# Fitting an antibody to a charged and greasy helical patch

Lysine, arginine and glutamate carry charges that water is reluctant to give up, while leucine and isoleucine prefer to be buried. Our site, a largely helical patch on a luciferase domain-containing protein from Pseudomonadota, mixes both kinds. How does a binder cover the greasy parts without stranding the charges?

The target sequence: MCNAQHRVNTRSLASQYAQFAIALTKSTGFAQMMNQLLAELRKIEGVEDRPSPVAGGCALFYFGKEFAHFHNTNELDLRLTKAIIRKLGMQHPPDSLHHPTRSPNSAWIEVRFSLASDIPKLVELVKLAITKL

The starting antibody Fv: VH: EVQLVESGGGLVQPGGSLRLSCAASGFSLSGLIMHWVRQAPGKGLEWVASIYARVNIASYADSVKGRFTISADTSKNTAYLQMNSLRAEDTAVYYCARDRDFLGKPNAPFTNAFAYWGQGTLVTVSS VL: DIQMTQSPSSLSASVGDRVTITCRASQSIDDGVAWYQQKPGKAPKLLIYSASILYSGVPSRFSGSRSGTDFTLTISSLQPEDFATYYCQQDDTFPLTFGQGTKVEIK

Computed backbone of the complex, before any changes:
Amino acid sequence: MCNAQHRVNTRSLASQYAQFAIALTKSTGFAQMMNQLLAELRKIEGVEDRPSPVAGGCALFYFGKEFAHFHNTNELDLRLTKAIIRKLGMQHPPDSLHHPTRSPNSAWIEVRFSLASDIPKLVELVKLAITKL
Amino acid sequence: EVQLVESGGGLVQPGGSLRLSCAASGFSLSGLIMHWVRQAPGKGLEWVASIYARVNIASYADSVKGRFTISADTSKNTAYLQMNSLRAEDTAVYYCARDRDFLGKPNAPFTNAFAYWGQGTLVTVSS
Amino acid sequence: DIQMTQSPSSLSASVGDRVTITCRASQSIDDGVAWYQQKPGKAPKLLIYSASILYSGVPSRFSGSRSGTDFTLTISSLQPEDFATYYCQQDDTFPLTFGQGTKVEIK
């Protein structure tokens, strides 16, 4: 199982002093939301979260097939398919760090979340992605 | 039977506001994309806005961005169009429309084709 | 934004005629075209989706086709109830856009 605390707490001790107040305030809120999101996603039959070497350290699998991974505690890269992305009018973030040149026709989209009220909507978006696997 | 009923149209001065409603029956709007399409008197069709209520994703035509807001209340099975800063060129019959396909169905073809339409509600923006 | 250039703007025809209406997309949209019929005072009705697929309950005299970015609606034998205005619509990319319409009138 993934743990957002492990991701946040992997910085070197020296760099943590410089960033402590900012990282603590921001990362505890996002870490709590990411953990709440994961708890809801685990309720879906066949969904598992596993450690991953990708930037977020956490990937999501549906009956063993990877369909999403976190880039950080507030960004999920999700295989939603080209058709759904176009149908919903979703746009790839123009300021993406991980995929700055991602094709508009990609089956994958980065979805950001910053509020606890985003969690139920993200769960529904994940459920939609699963119907297309 | 699928039915869409628009309401809230009327006469309003430039700069004013109106809220249109689209009451849906015979289906749950939460599983579909709902749209607003308008038609100025004697003119063609113009797409205005769309929403997928389940995940609260909305899109707008450039002509209405920043002035109009599409929303939905799934508990009332109703979509809304809040229209602010109205202009004379917003005068039109406003239709709500439903997408053909439920998004969650496996193997359903994806289109934004408007299979079901309401009767329309007239908005007149005039001094 | 994707422009849909529909032609002709109007046409006159007799019952039994073959009628052809065209739309050109300003860029590639795959099969992302729908066709609608609208009678005065009424909402549009869906005829064709995905360029060529007939919507349920629509008479088989209606057909759609695609060649590249050119899309065609054909009525093989015009009936009295087919005198109406027809619109193409692209559904590939937001903003969704319509052609200007084609009024089919009795000759």
């Amino acid at each position: 199982m993934c743990n957002a605390q492990h991701r946040v707490n992997t910085r070197s001790l020296a760099s943590q002093y410089a960033q402590f107040a900012i990282a603590l305030t921001k990362s505890t809120g996002f870490a709590q939301m990411m953990n709440q999101l994961l708890a809801e996603l685990r309720k879906i039959e066949g969904v598992e979260d596993r450690p991953s070497p990708v930037a977020g350290g956490c990937a999501l699998f549906y009956f063993g097939k990877e369909f999403a991974h976190f880039h950080n505690t507030n960004e999920l890269d999700l295989r939603l398919t080209k058709a759904i992305i176009r149908k919903l009018g979703m746009q790839h973030p123009p300021d993406s760090l991980h995929h700055p040149t991602r094709s508009p026709n990609s089956a994958w989209i980065e979805v950001r979340f910053s509020l606890a009220s985003d969690i139920p909507k993200l769960v529904e978006l994940v459920k939609l992605a699963i119907t297309k696997l | 039977e699928v039915q869409l009923v628009e309401s809230g149209g009327g006469l309003v001065q430039p700069g004013g506001s109106l809220r249109l409603s689209c009451a849906a029956s015979g289906f749950s709007l939460s599983g579909l994309i709902m749209h607003w399409v308008r038609q100025a008197p004697g003119k063609g069709l113009e797409w205005v806005a769309s929403i997928y209520a389940r995940v609260n994703i909305a899109s707008y035509a450039d002509s209405v961005k920043g002035r109009f807001t599409i929303s939905a209340d799934t508990s009332k099975n109703t979509a809304y169009l809040q229209m602010n800063s109205l202009r004379a060129e917003d005068t039109a019959v406003y239709y709500c429309a439903r997408d053909r396909d439920f998004l969650g169905k496996p193997n359903a073809p994806f289109t934004n084709a408007f299979a079901y339409w309401g009767q329309g509600t007239l908005v007149t923006v005039s001094s | 934004d994707i422009q849909m250039t529909q032609s002709p703007s109007s046409l006159s025809a007799s019952v039994g005629d073959r009628v052809t209406i065209t739309c050109r997309a300003s860029q590639s949209i795959d099969d992302g075209v729908a066709w609608y019929q609208q009678k005065p005072g009424k909402a549009p009705k869906l005829l064709i989706y995905s360029a060529s697929i007939l919507y349920s309950g629509v008479p088989s005299r209606f057909s759609g086709s695609r060649s590249g970015t050119d899309f065609t609606l054909t009525i093989s034998s015009l009936q009295p109830e087919d005198f109406a205005t027809y619109y193409c619509q692209q559904d590939d990319t937001f903003p969704l856009t319509f052609g200007q319409g084609t009024k089919v009138e009795i000759k």

HC and LC denote the binder's heavy and light chains, numbered sequentially along each sequence. Every structure and every effect on binding here comes from computation, not experiment. Each mutant is compared with the parent, the best design so far.

## HC T111S and LC D92W

Problem: Would trading the starting design for the HC T111S, LC D92W mutant improve our hit?

Solution: Yes, it is a predicted improvement. In the third HC loop, serine keeps threonine's backbone hydrogen bond to target K87. In the third LC loop, tryptophan replaces a salt bridge to target R86 with packing and a backbone hydrogen bond. HC L103 also gains a backbone bond to target K132. Neither swap can take sole credit, and both enter the parent.

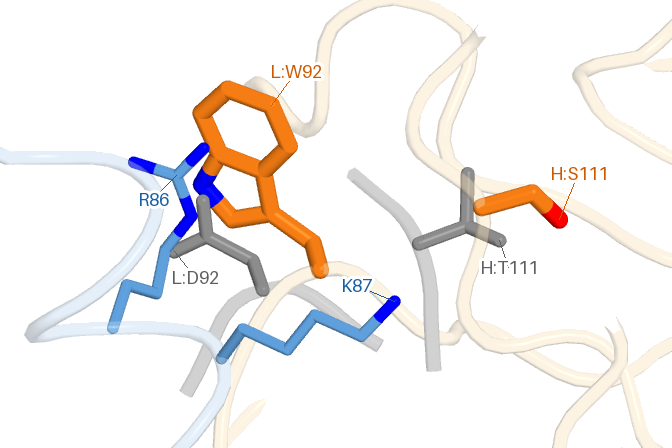
LC D92W and HC T111S beside target R86 and K87, with old side chains gray, new ones orange and target residues blue. Throughout, dashed lines are the polar contacts of just the one model drawn; the text counts only contacts that most of the models share.

## HC D99G

Problem: Does HC D99G undermine what the parent does well?

Solution: Yes, predicted binding falls sharply. The aspartate, in the third HC loop, forms a salt bridge with target K87, and without it the mutant cannot be placed reliably. Glycine probably leaves the lysine short of a charge partner and may loosen the loop.

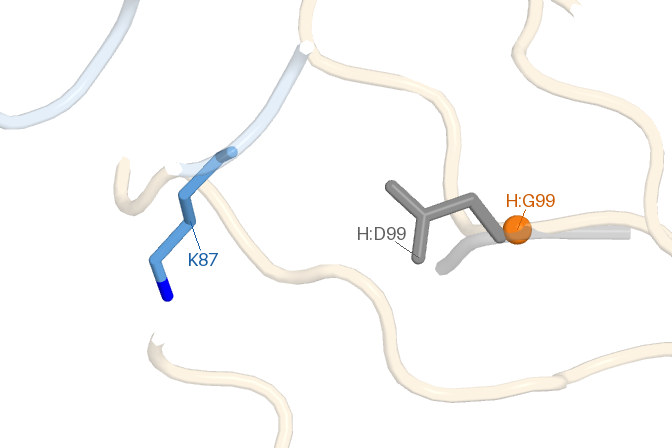
HC D99G beside target K87.

## HC L103Y and LC T93F

Problem: Do HC L103Y and LC T93F together affect binding?

Solution: They seem to: predicted binding weakens greatly. In the parent, HC L103 nestles against target K87, L88 and L128, while LC T93 rests on target R86. The mutant has no dependable bound structure. Either larger ring might crowd the site, but this pair cannot tell us which.

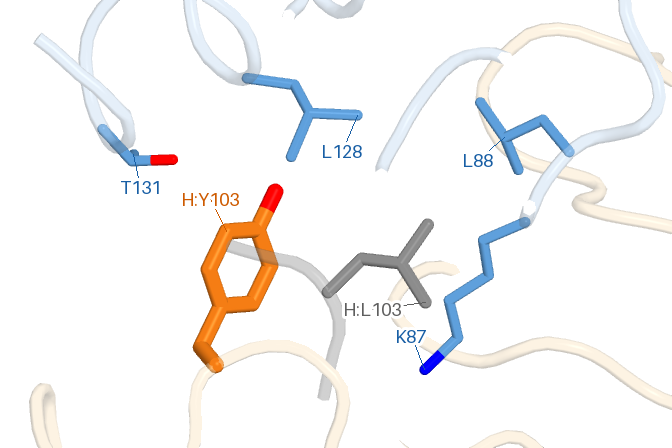
HC L103Y near target K87, L88, L128 and T131, with the mutant laid onto the parent's pose.

## HC R54Q

Problem: In which direction does HC R54Q push binding?

Solution: Nowhere; the prediction stays put. This parent's arginine, in the second HC loop, lies against target E124. Glutamine keeps that contact and adds a hydrogen bond, so a neutral polar side chain seems adequate here. With no gain, arginine stays.

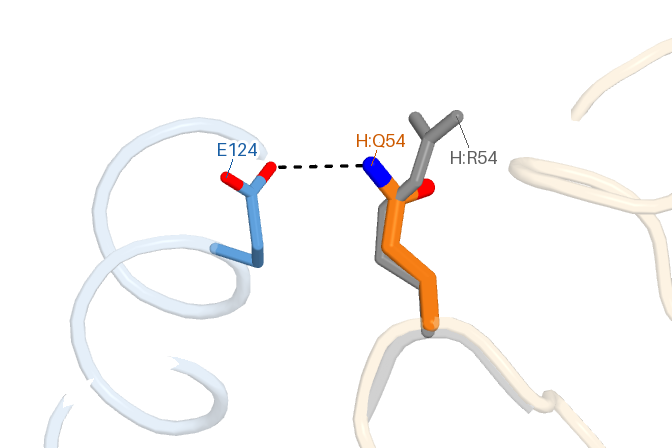
HC R54Q beside target E124.

## LC F94P

Problem: Does the LC F94P mutant hold the target more tightly?

Solution: Seemingly yes, in the model. Like phenylalanine, proline touches target L88 and G89, where a helix ends, but neighboring LC T93 now hydrogen bonds to the backbone of target R86. Proline restricts its own backbone and may set the loop in a shape that favors this bond. The swap joins the parent.

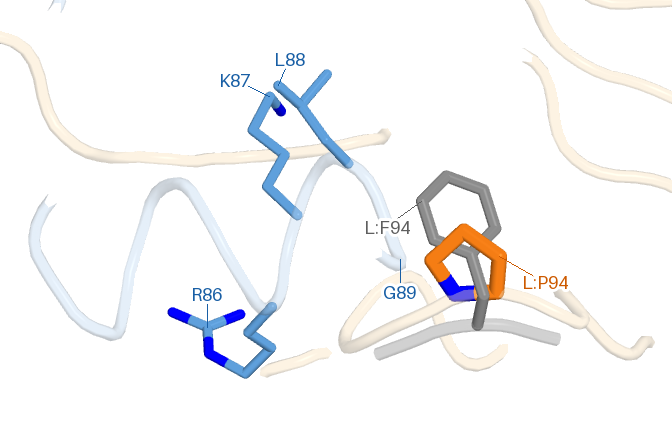
LC F94P beside target R86, K87, L88 and G89.

## LC P94D

Problem: If we make LC P94D, does binding suffer?

Solution: Yes, it is predicted to suffer badly. Proline's fit against target L88 and G89 gives way to no convincing arrangement at all. Aspartate likely relaxes the loop while bringing a charge to a spot with little to offset it.

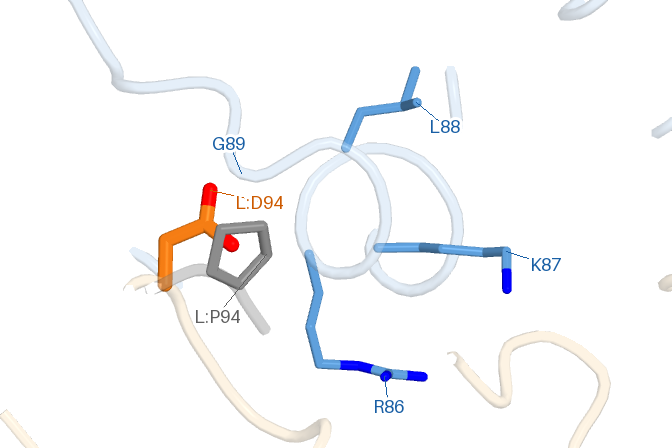
LC P94D near target R86, K87, L88 and G89, with the mutant laid onto the parent's pose.

## LC W92D

Problem: Would replacing the parent with the LC W92D mutant improve our hit?

Solution: No, it is a lateral change in the prediction. Aspartate recovers its salt bridge to target R86 in place of tryptophan's packing and backbone bond. Salt bridges also form from HC R54 to target E124 and from LC D30 to target K82. However, LC T93 loses its hydrogen bond, and LC P94 shifts from target L88 to K87. The gains and losses apparently cancel, and tryptophan stays.

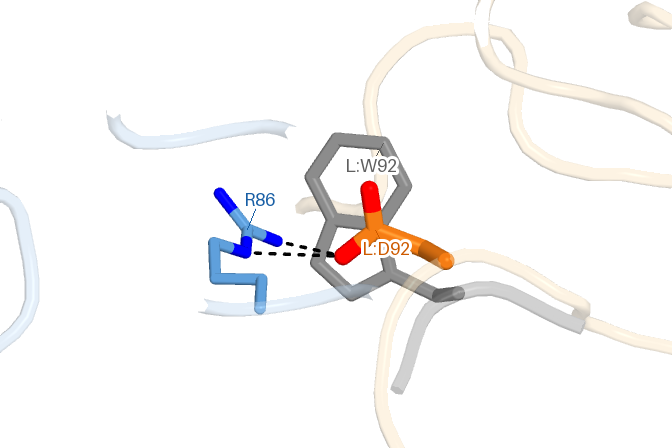
LC W92D beside target R86.

## LC W92Y

Problem: Does LC W92Y erode the parent's strengths?

Solution: No, predicted binding keeps pace. Tyrosine reproduces both the packing and the backbone hydrogen bond to target R86, suggesting that tryptophan's extra bulk adds little. The parent is unchanged.

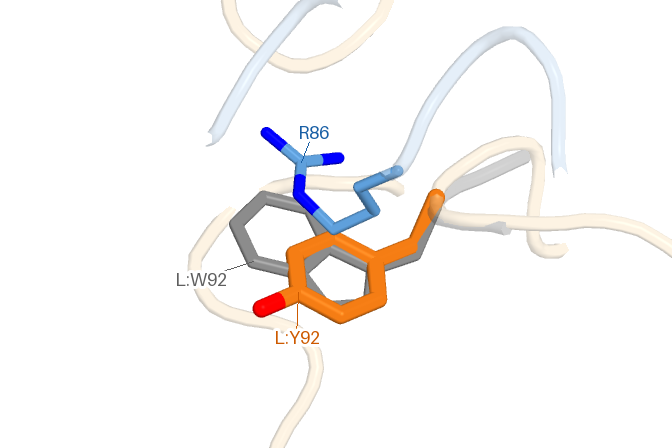
LC W92Y beside target R86.

## HC D99W and LC P94G

Problem: Does combining HC D99W with LC P94G affect binding?

Solution: It seems to: computed binding drops steeply, and no trustworthy complex emerges. Tryptophan removes the charge paired with target K87, while glycine removes the ring touching target L88 and G89. The result fits the earlier loss of HC D99, but we cannot separate the two effects.

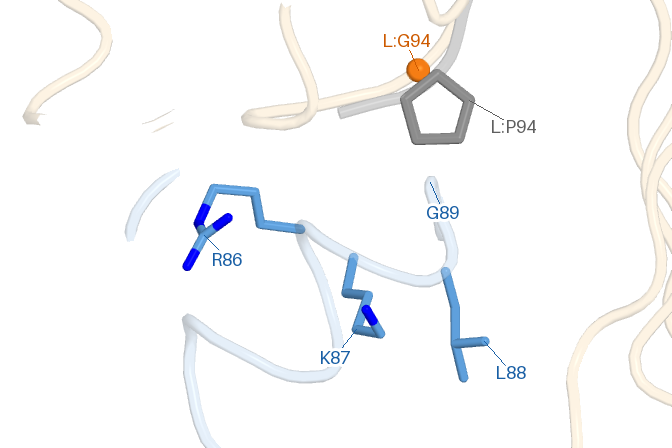
LC P94G near target R86, K87, L88 and G89, with the mutant laid onto the parent's pose.

## LC W92L

Problem: Which way does LC W92L push binding?

Solution: Upward, by prediction. Leucine still leans on target R86 but lacks tryptophan's backbone bond. HC R54 gains a salt bridge to target E124, and LC P94 loses touch with target L88. That bridge also appears with aspartate at LC 92 without a net gain, so it is unlikely to be the whole explanation. A compact nonpolar group may simply fit arginine's hydrocarbon stem better. Leucine is carried forward.

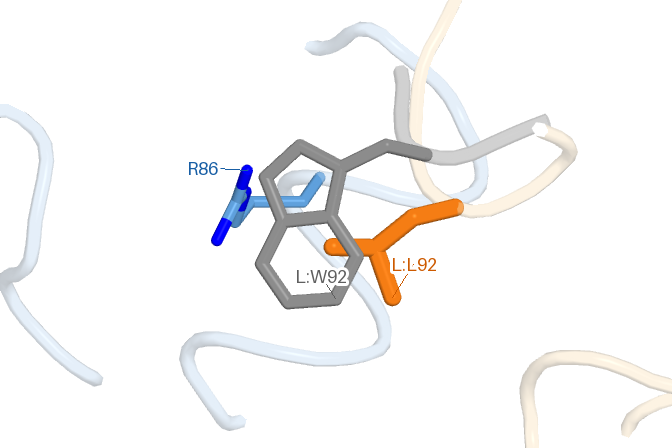
LC W92L beside target R86.

## HC G104V

Problem: Does the HC G104V mutant grip the target more tightly?

Solution: Seemingly not; its modelled grip loosens greatly. Glycine, in the third HC loop, only grazes target L128, T131 and K132. Valine makes firmer contact with target L128, but HC I33 comes away from target L88. A branched side chain may push the surfaces apart or forbid a bend that glycine allows.

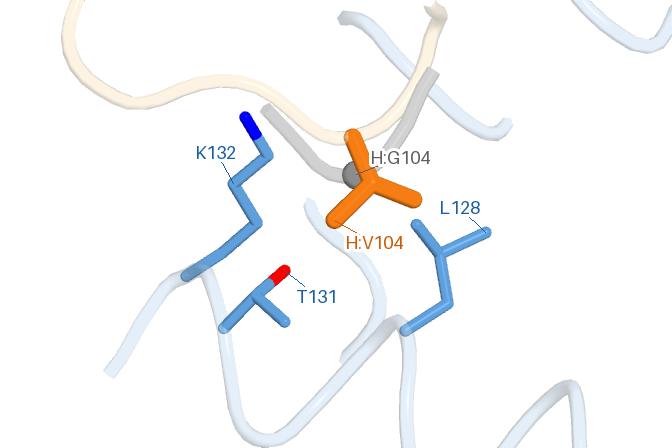
HC G104V beside target L128, T131 and K132.

## HC P109G

Problem: Would binding suffer with HC P109G?

Solution: No, it is expected to hold steady. This proline, further along the same loop, has no lasting target contact, and glycine merely brushes target A83, I84 and K87. HC L103 picks up contact with target K87, while HC R54 loses its salt bridge. The position seems peripheral, and proline stays.

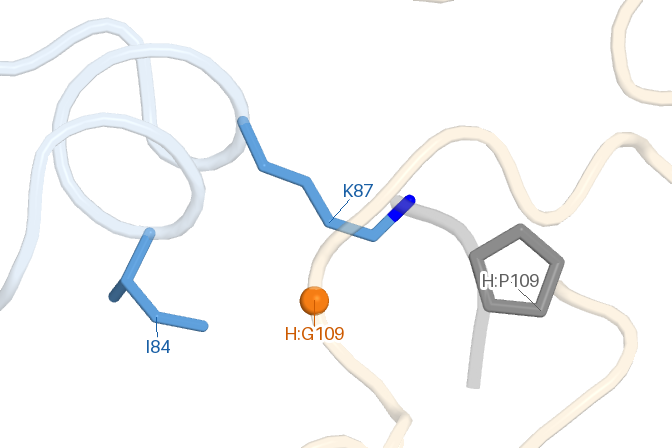
HC P109G near target I84 and K87, with the parent laid onto the mutant's pose.

## HC L103Y

Problem: Would HC L103Y on its own improve our hit?

Solution: No, it is a large predicted setback. Leucine touches both target L88 and L128. Tyrosine keeps L128 and the backbone bond to target K132 but loses L88, and the HC R54 salt bridge disappears. A long, flat ring apparently fits these leucines poorly. This could explain the earlier result with LC T93F, though it does not clear that swap.

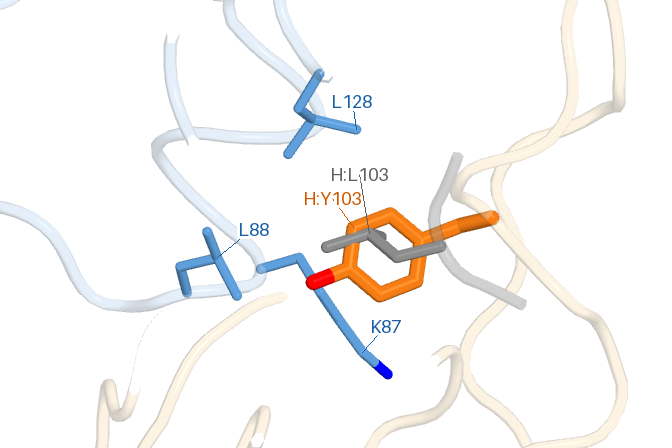
HC L103Y beside target K87, L88 and L128.

## LC T93R

Problem: Does LC T93R undercut the parent?

Solution: Yes, predicted binding declines. Arginine still contacts target R86 but loses threonine's hydrogen bond to its backbone. HC L103, F110 and N112 gain packing against target K87, which does not make up the difference. The missing bond and the added positive charge beside an arginine are both plausible causes.

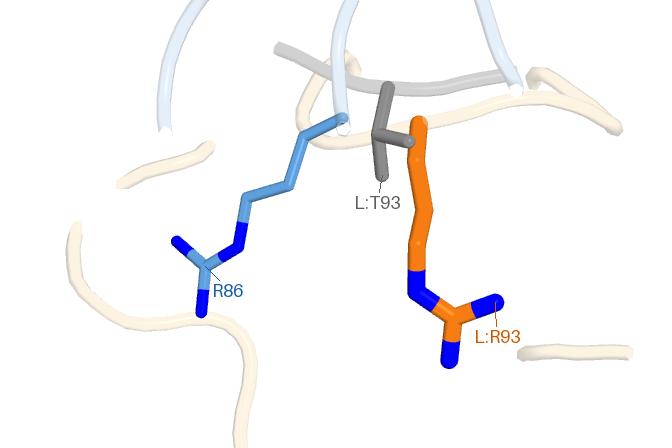
LC T93R beside target R86.

## LC P94F

Problem: Does LC P94F affect how the parent binds?

Solution: It seems to: predicted binding weakens markedly. Proline here touches only target G89, whereas phenylalanine also reaches L88, and HC L103, F110 and S111 add contacts with target K87. Yet the LC T93 hydrogen bond and HC R54 salt bridge both vanish. The T93 bond again comes and goes with proline, supporting the idea that loop shape matters more here than added contact.

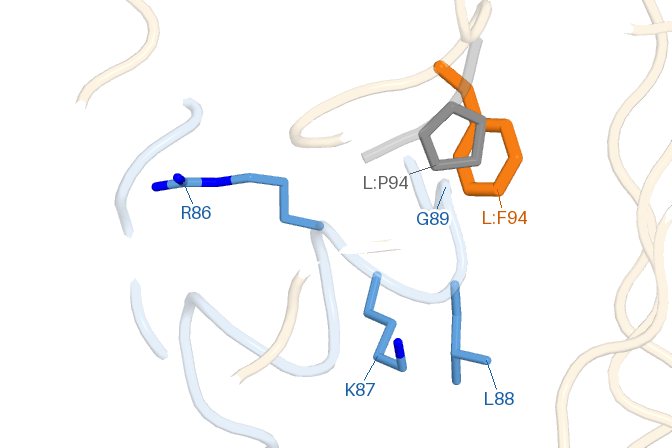
LC P94F beside target R86, K87, L88 and G89.

## The resulting design

The best design overall is the LC W92L mutant, which differs from the start by HC T111S, LC D92L and LC F94P. Its predicted binding is far better than the starting design's, though the modelled interface is only moderately confident.

Its sequence: VH: EVQLVESGGGLVQPGGSLRLSCAASGFSLSGLIMHWVRQAPGKGLEWVASIYARVNIASYADSVKGRFTISADTSKNTAYLQMNSLRAEDTAVYYCARDRDFLGKPNAPFSNAFAYWGQGTLVTVSS VL: DIQMTQSPSSLSASVGDRVTITCRASQSIDDGVAWYQQKPGKAPKLLIYSASILYSGVPSRFSGSRSGTDFTLTISSLQPEDFATYYCQQDLTPPLTFGQGTKVEIK

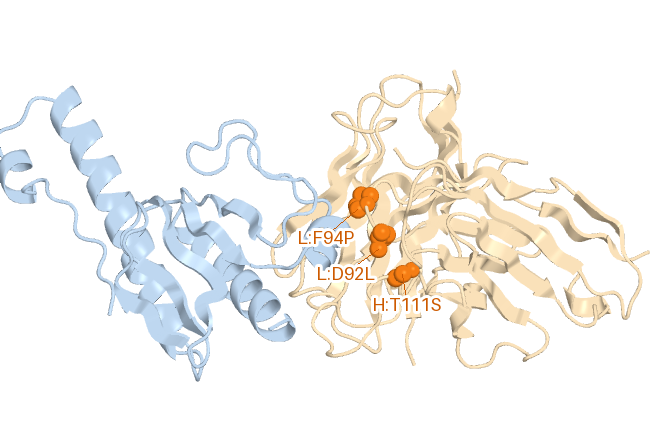
The whole final complex, with the target pale blue, the binder pale orange and side chains that differ from the start as orange spheres.

## What this target wants

The predictions favor an acidic partner for target K87, supplied by HC D99, and nonpolar cover for target L88 and L128. Leucine at HC 103 spans both, with glycine beside it at HC 104. HC I33, Y52, V55, I57 and F110 complete the nonpolar contact, although no swap tests them.

Around target R86 and G89, the predictions favor leucine at LC 92 for packing, threonine at LC 93 for hydrogen bonding to the target backbone, and proline at LC 94, probably for loop shape. There is more freedom at HC 54, where arginine or glutamine can meet target E124, and at HC 109, which tolerates glycine.

They argue against removing the charge at HC 99, adding bulk at HC 103 or 104, placing arginine at LC 93, and replacing LC P94 with aspartate or phenylalanine.